User: The target is small ribosomal subunit protein uS8c from Nephroselmis olivacea.

Target sequence: MIQDTIADMLTRIRNANAMRIYTVCMPMTSVAREIAVILETEGWIDSWKEASVNSLILRLKYRGAKQQPILTGLRRVSRSGCRVYVSAKEVPKVLGGMGTAIISTSKGIMTDREARNHRLGGEVICLIW

Starting nanobody, numbered sequentially along the chain: EVQLVESGGGLVQPGGSLRLSCAASGRTFSINRMGWFRQAPGQEREFVALIIWSGGRTDYSDSAKGRFTISRDNAKNTVYLQMNSLKPEDTGVYFCAAALPGPEMKIYWGQGTQVTVSS

Backbone model:
Amino acid sequence: MIQDTIADMLTRIRNANAMRIYTVCMPMTSVAREIAVILETEGWIDSWKEASVNSLILRLKYRGAKQQPILTGLRRVSRSGCRVYVSAKEVPKVLGGMGTAIISTSKGIMTDREARNHRLGGEVICLIW
Amino acid sequence: EVQLVESGGGLVQPGGSLRLSCAASGRTFSINRMGWFRQAPGQEREFVALIIWSGGRTDYSDSAKGRFTISRDNAKNTVYLQMNSLKPEDTGVYFCAAALPGPEMKIYWGQGTQVTVSS
Repeated sequence: MIQDTIADMLTRIRNANAMRIYTVCMPMTSVAREIAVILETEGWIDSWKEASVNSLILRLKYRGAKQQPILTGLRRVSRSGCRVYVSAKEVPKVLGGMGTAIISTSKGIMTDREARNHRLGGEVICLIW
Repeated sequence: EVQLVESGGGLVQPGGSLRLSCAASGRTFSINRMGWFRQAPGQEREFVALIIWSGGRTDYSDSAKGRFTISRDNAKNTVYLQMNSLKPEDTGVYFCAAALPGPEMKIYWGQGTQVTVSS
């Protein structure tokens, strides 16, 4: 469930950032939507919406005339064939807390901060900075 | 490169207030978020507050919530930390931090400013 769909989503975002494209489309899934919500809430993207024909659309953020991406780093951690799980105490901090880790827990997909607050471990999906 | 210079630290009595400043220079247009960390002797550097450059969203550690406020002045490329209701456990060196773009997760640090809360 989290496997190829998430890798595809992250690749599309990474490619769009490299090309300074503002709009990224991908298939809508419940997991992709939950990740989009986190990206928006944490300030990594401008917005997201569901489009017709079951598509998810993200609007990326850039800064200034040189179009510096707001989301500069995006690293998939847990992968098909090499899953990464952590206890609540092992939940990673990105840039000491300045970035975001997305964790898949028994209570849903959430940020590293939310996971620590709820004392939940889970699968480390990706790191964002 | 980016240079960060903190100021505003000092000695203050419990219950008092301080306002820290962090001036950023160099390639500042690359900065997408800034924050404050602190370190007591013999302790690890701990997160205090974060401000996201785009949109101005803020976040705080549990110990800082309700007492500290992070803010910015875009024109001066400066970030502030208003610290109210200071306690002795807030004592430490406060470091300004900036996150810059790149394939590696990298934080640029200031030199730090001492904050001492003591009677």

Advisor: All structures and binding effects discussed here are predicted by computation, not measured in a laboratory.

User: The first trial is G102T in the binder's CDR3, where the glycine forms a backbone hydrogen bond to target W129. What happens?

Advisor: Predicted binding stays about the same, so the starting design remains the current lead. T102 bonds through its backbone to target T72 instead, and binder A99 settles against target M98. Trading one backbone partner for another seems to bring little net benefit.

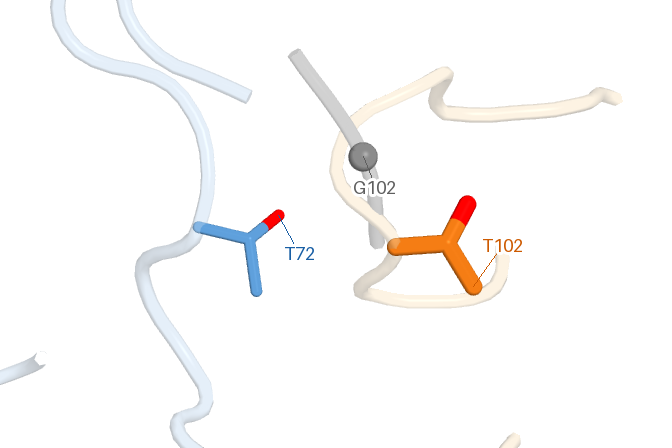
G102T beside target T72, with the old side chain in gray, the new one in orange and target residues in blue. Here and below, any dashes link polar atoms that lie close in one sampled model; the text follows the consensus of the predictions, so the two can differ.

User: What about G55N in CDR2? That glycine has no steady contact with the target.

Advisor: The modelled interaction gets stronger, and this becomes the current lead. N55 hydrogen-bonds to the backbone of target T41, and binder M105 gains contact with target W44, although the binder loses contacts with target R63 and M98. The short amide probably helps by giving an idle position a polar partner.

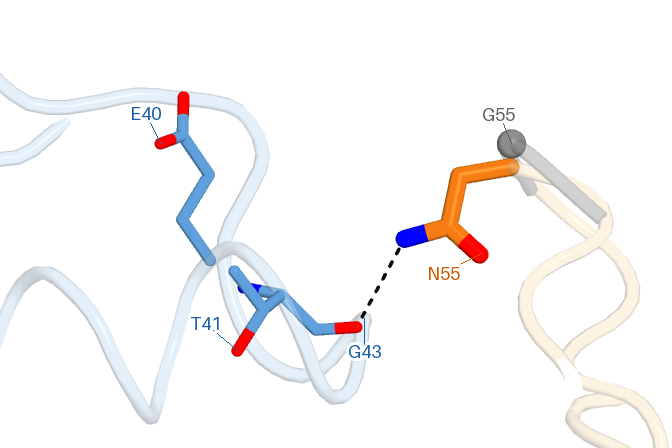
G55N near target E40, T41 and G43, with the old binder laid onto the new pose.

User: Next is R33G in CDR1. The arginine hydrogen-bonds to the backbone of target E42 and M98, forms a salt bridge with E42, and rests against W44 and M98.

Advisor: This is predicted to weaken binding greatly, and the lead stands. No reliable binding arrangement emerges. Arginine offers both a long stem for packing and a charged tip for hydrogen bonding, and glycine can replace neither.

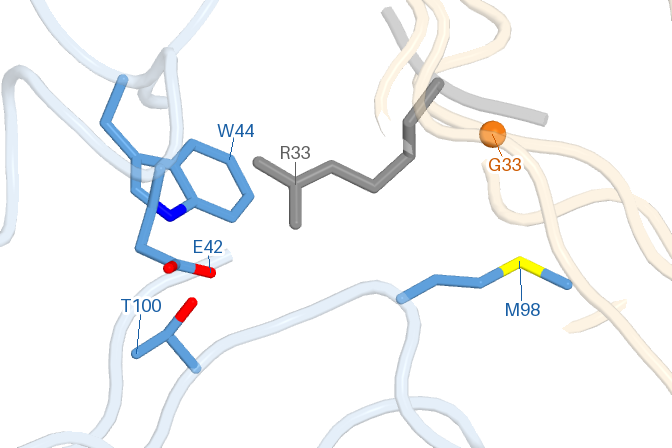
R33G with target E42, W44, M98 and T100.

User: And R33M together with D59Q? R33 has those same contacts, while D59 in CDR2 packs and forms a salt bridge with target R113, close to the like-charged E42.

Advisor: The modelled interaction gets much weaker, with no dependable placement on the target, so neither change is kept. Methionine lacks arginine's hydrogen-bonding tip, and glutamine cannot form a salt bridge. Either loss could contribute.

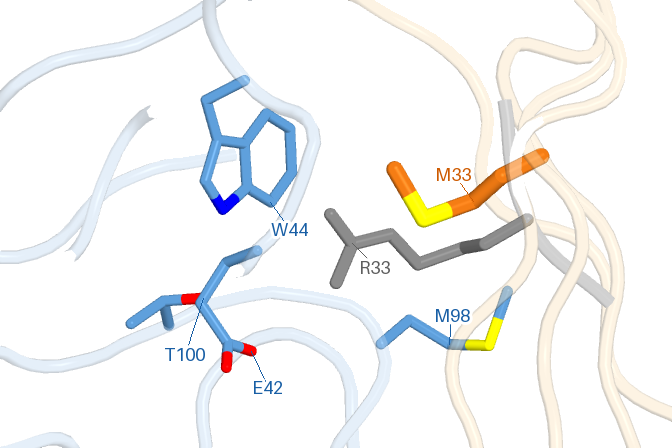
R33M among target E42, W44, M98 and T100.

User: How does F29S with P101N fare? F29 in CDR1 only grazes target R63 and G64, and P101 in CDR3 lies against target Q68 and I70.

Advisor: The pair is predicted to strengthen binding, and both enter the current lead. S29 makes a backbone hydrogen bond to R63, and N101 makes one to Q68 while keeping the packing. Binder I31 and P103 gain backbone bonds to target R63 and W129, and binder L50 returns to target M98, though some CDR3 packing goes. The loops may fit the target better, but neither change can be credited alone.

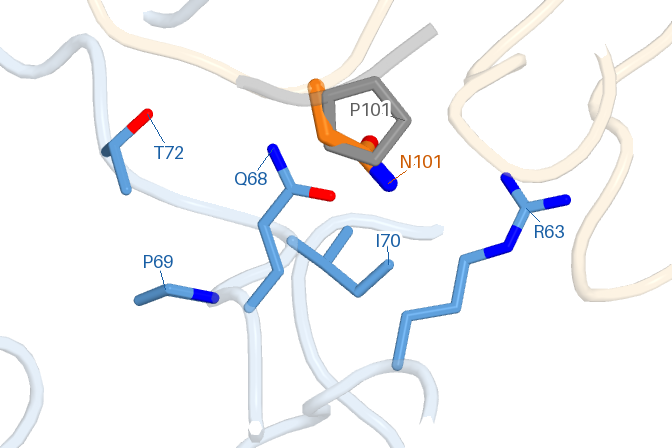
P101N beside target R63, Q68, P69, I70 and T72.

User: Now G35E and N55Q. In this lead, G35 of CDR1 just brushes target M98, and N55 lightly touches target E40, T41 and G43.

Advisor: Predicted binding is far weaker, and both are dropped. The model cannot place the binder with confidence. A charged glutamate may be hard to accommodate beside hydrophobic M98, or the longer amide at 55 may fit poorly; the trial does not separate these.

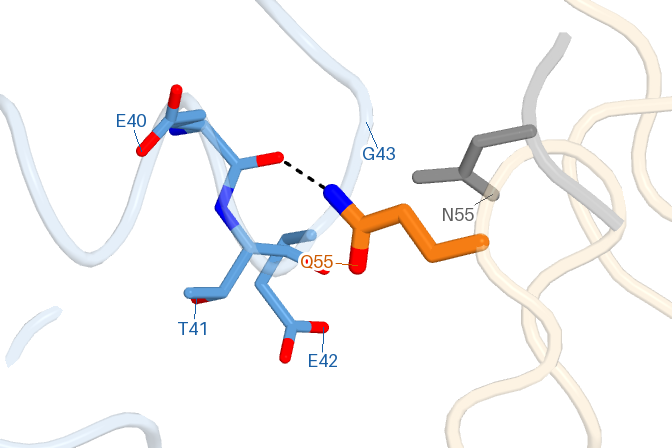
N55Q near target E40, T41, E42 and G43.

User: What does S29A do, given the serine's backbone bond to target R63?

Advisor: The modelled interaction is essentially unchanged, so the lead keeps serine. A29 makes the same bond, and binder S54 adds one to the backbone of target G43. A main-chain contact needs no hydroxyl, which likely explains why alanine serves as well.

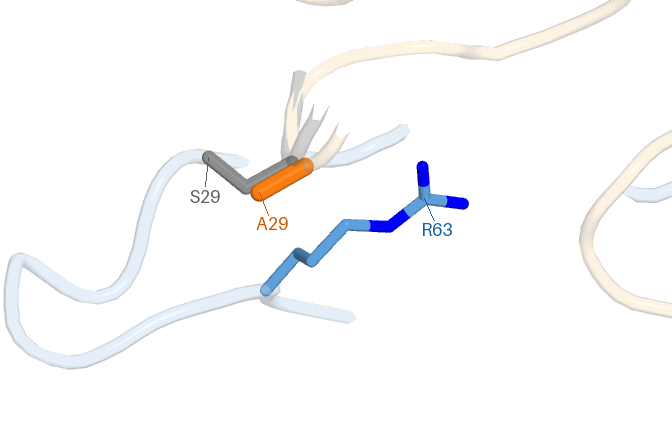
S29A next to target R63.

User: The next trial pairs I52V and D59E in CDR2. I52 packs against target E42, and D59 has its salt bridge with target R113.

Advisor: Together they are predicted to weaken binding and are not carried forward. V52 scarcely reaches E42 and G43, while E59 loses R113 and still sits near the negative E42. Both changes look conservative, but a carbon less or more may be enough to spoil the fit.

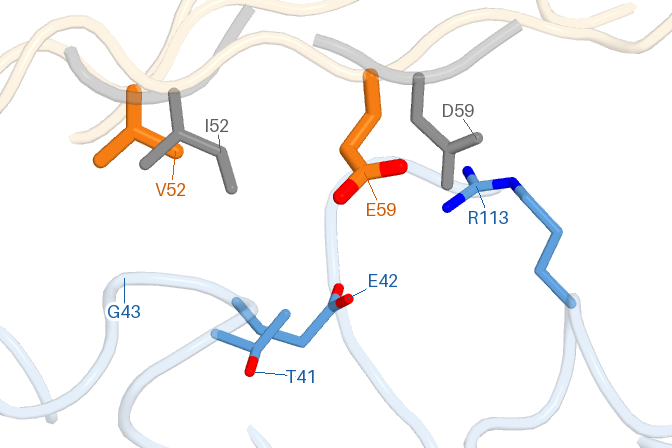
D59E and I52V with target T41, E42, G43 and R113.

User: What about S29Q plus I31K? Both CDR1 residues bond to target R63 through their backbones.

Advisor: The modelled interaction gets weaker, and the lead is retained. Both backbone bonds survive, and binder R33 even regains a salt bridge with target E42, so the contacts do not explain the decline. Repulsion between the new lysine and R63 is one possibility.

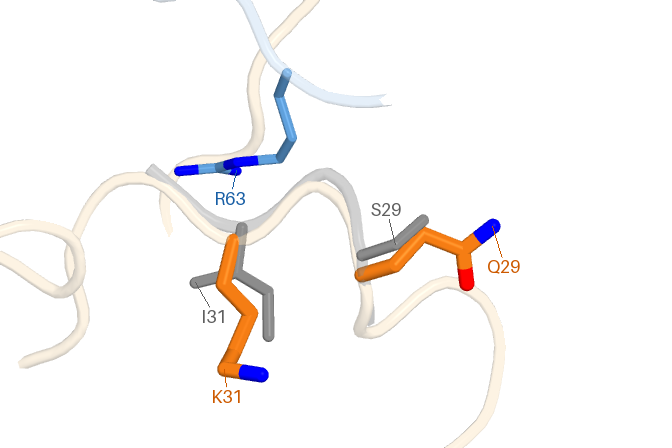
S29Q and I31K beside target R63.

User: Then comes R33Q alone. Here the arginine bonds to the backbone of target E42 and M98 and packs against W44 and M98.

Advisor: This is predicted to weaken binding sharply, so arginine stays. No trustworthy complex appears. Glutamine can donate hydrogen bonds, but it is shorter and neutral, which suggests that the site needs arginine's reach, its charge or both.

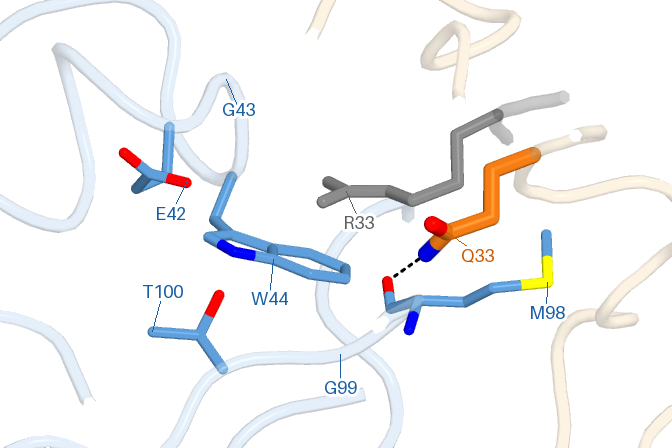
R33Q with target E42, G43, W44, M98, G99 and T100.

User: How about A99T in CDR3? The alanine makes only glancing contact with target L95 and M98.

Advisor: Here the modelled interaction gets stronger, and T99 joins the current lead. It packs against M98. Binder R33 also gains a salt bridge with target E42 and a hydrogen bond to T100, and binder S54 bonds to the backbone of target G43. The slightly larger, branched side chain probably fills space that alanine leaves open.

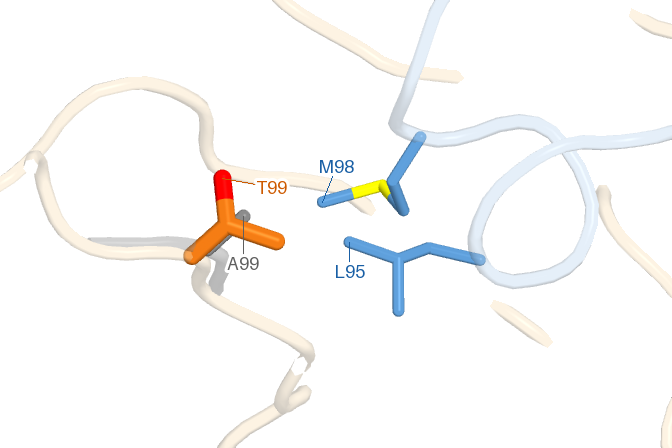
A99T beside target L95 and M98.

User: Next are R57S and N101M. R57 in CDR2 leans on target T41, and N101 on target I70.

Advisor: The combination is predicted to weaken binding and is set aside. M101 packs against target R63, Q68 and I70 and makes a backbone bond to Q68, but S57 has no lasting contact. Binder R33, S54 and N55 also lose hydrogen bonds to target T100, G43 and T41. Loosening around CDR2 may outweigh the extra packing.

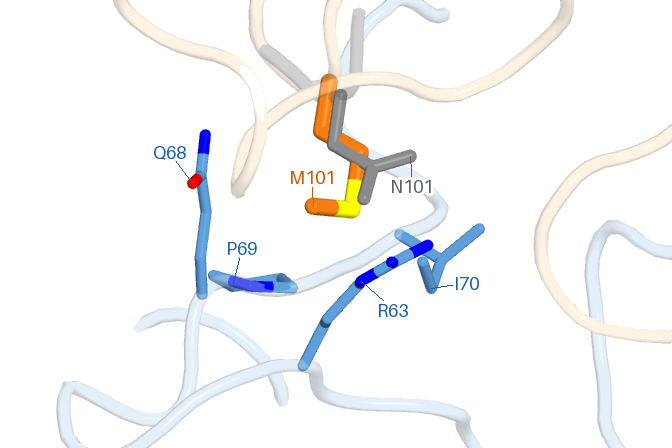
N101M with target R63, Q68, P69 and I70.

User: And L50I with D59K? L50 in CDR2 packs against target M98, and D59 pairs with target R113.

Advisor: Predicted binding weakens, leaving the lead as it is. I50 still meets M98, while K59 gives up R113 for a salt bridge with target E42. Hydrogen bonds from binder R33 to target T100 and from binder S54 to target K61 disappear. The new charge pair may be a poor substitute, though isoleucine's branching could also matter.

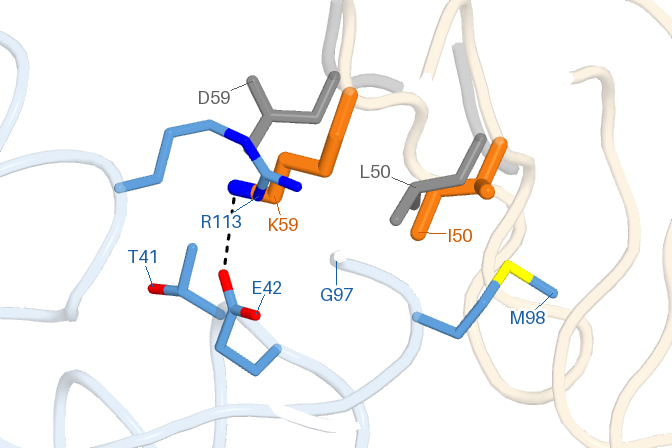
L50I and D59K with target T41, E42, G97, M98 and R113.

User: What follows from M105Q in CDR3? The methionine rests on target L95 and W129.

Advisor: There is no clear shift in the modelled interaction, and methionine stays. Q105 keeps W129 but loses L95, and binder R33 loses its bond to target T100. A polar side chain of similar length appears adequate, perhaps because it can still lie along the tryptophan ring.

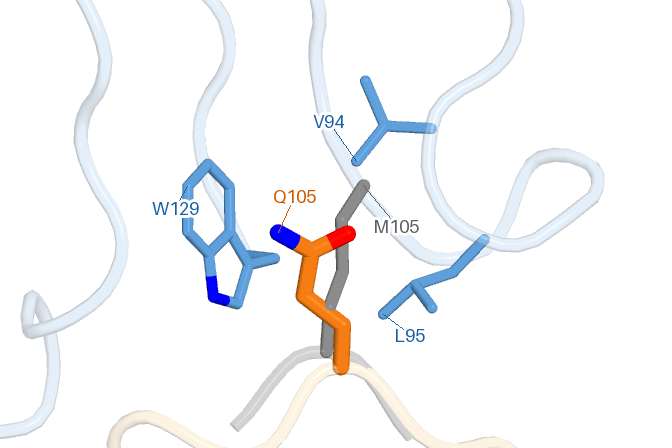
M105Q near target V94, L95 and W129.

User: Now M34V in CDR1, where the methionine hardly touches target M98.

Advisor: Predicted binding holds level, so the change is not adopted. V34 is just as marginal a contact. This position usually points into a nanobody's core, which may be why a hydrophobic swap matters little to the interface.

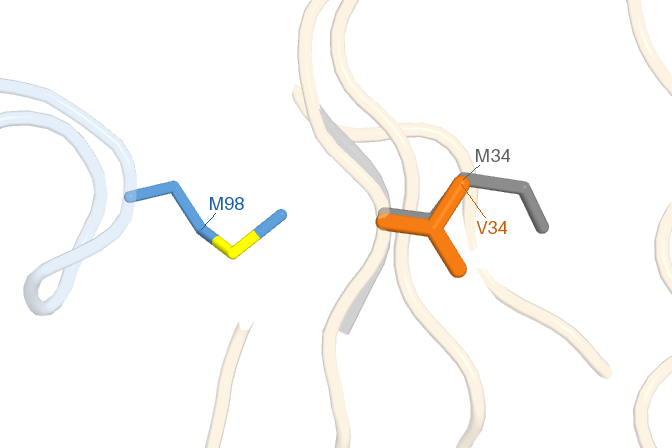
M34V near target M98.

User: What about W53F with G102E? W53 in CDR2 only skims target R63, and G102 now has a backbone bond to target T72.

Advisor: These changes are predicted to strengthen binding, and both pass into the current lead. F53 and E102 have the same contacts as their predecessors. Elsewhere, binder N32 and N55 gain hydrogen bonds to the backbone of target I70 and E40, while N32 leaves target W44 and binder R33 loses its E42 salt bridge and T100 bond. The benefit may come indirectly from the loops resettling, and cannot be assigned to either change.

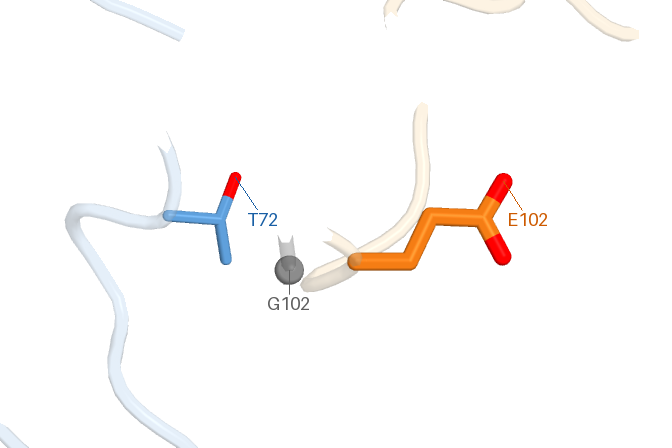
G102E beside target T72.

User: And R33Y with D59Y? R33 still bonds to the backbone of target E42 and M98 and packs against W44 and M98, and D59 still pairs with target R113.

Advisor: The modelled interaction gets far weaker, so both are rejected. Y33 keeps the packing but not the hydrogen bonds. Y59 hydrogen-bonds to E42 and packs against E42 and R113, without the salt bridge. Binder N32, F47 and S54 lose contacts too. Aromatic bulk seems unable to replace these charged side chains.

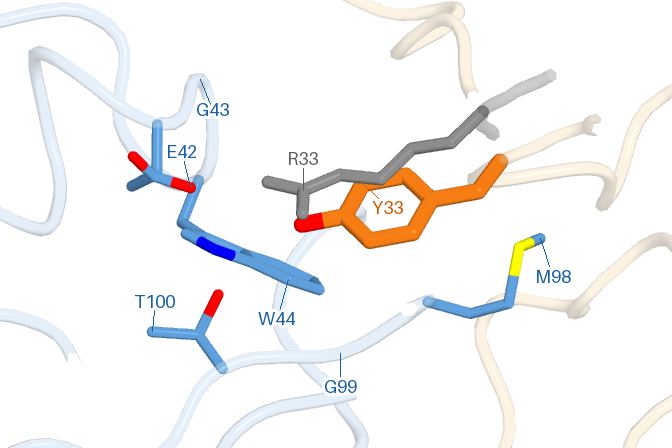
R33Y with target E42, G43, W44, M98, G99 and T100.

User: Which design comes out best overall?

Advisor: The one carrying F29S, W53F, G55N, A99T, P101N and G102E. It is predicted to bind far more strongly than the start, with a confidently modelled interface.

Final sequence: EVQLVESGGGLVQPGGSLRLSCAASGRTSSINRMGWFRQAPGQEREFVALIIFSNGRTDYSDSAKGRFTISRDNAKNTVYLQMNSLKPEDTGVYFCAATLNEPEMKIYWGQGTQVTVSS

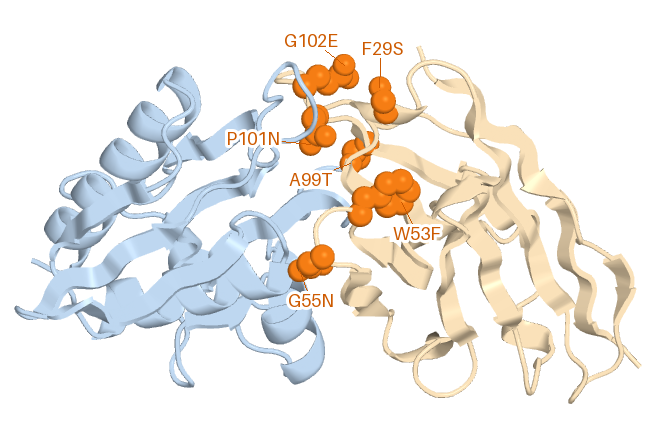
The whole final complex, with the target in pale blue, the binder in pale orange and the side chains that differ from the start as orange spheres.

User: So what does this target want from a binder?

Advisor: Above all, the predictions favor arginine at binder position 33, bonding to the backbone of target E42 and M98 and packing against W44 and M98. Every design without it has much weaker predicted binding. They also favor aspartate at 59 opposite target R113, though its replacements all come alongside other changes.

The hydrophobic patch around target L95 and M98 suits the binder's F37, L50, M105 and I107, with a compact threonine at 99. Around target E40 to G43, the favored arrangement is a short amide at 55, hydrogen bonding from S54, and packing from I52 and R57. Binder positions 29, 31 and 101 to 103 use their backbones to engage target R63, Q68, T72 and W129. There is some freedom in side chains: alanine at 29, valine at 34, threonine at 102 and glutamine at 105 are each tolerated.

The predictions argue against replacing R33 and, less firmly because the evidence comes from paired changes, against altering the length or charge of D59, shortening I52 or R57, lengthening N55, or placing a charge at 31 or 35.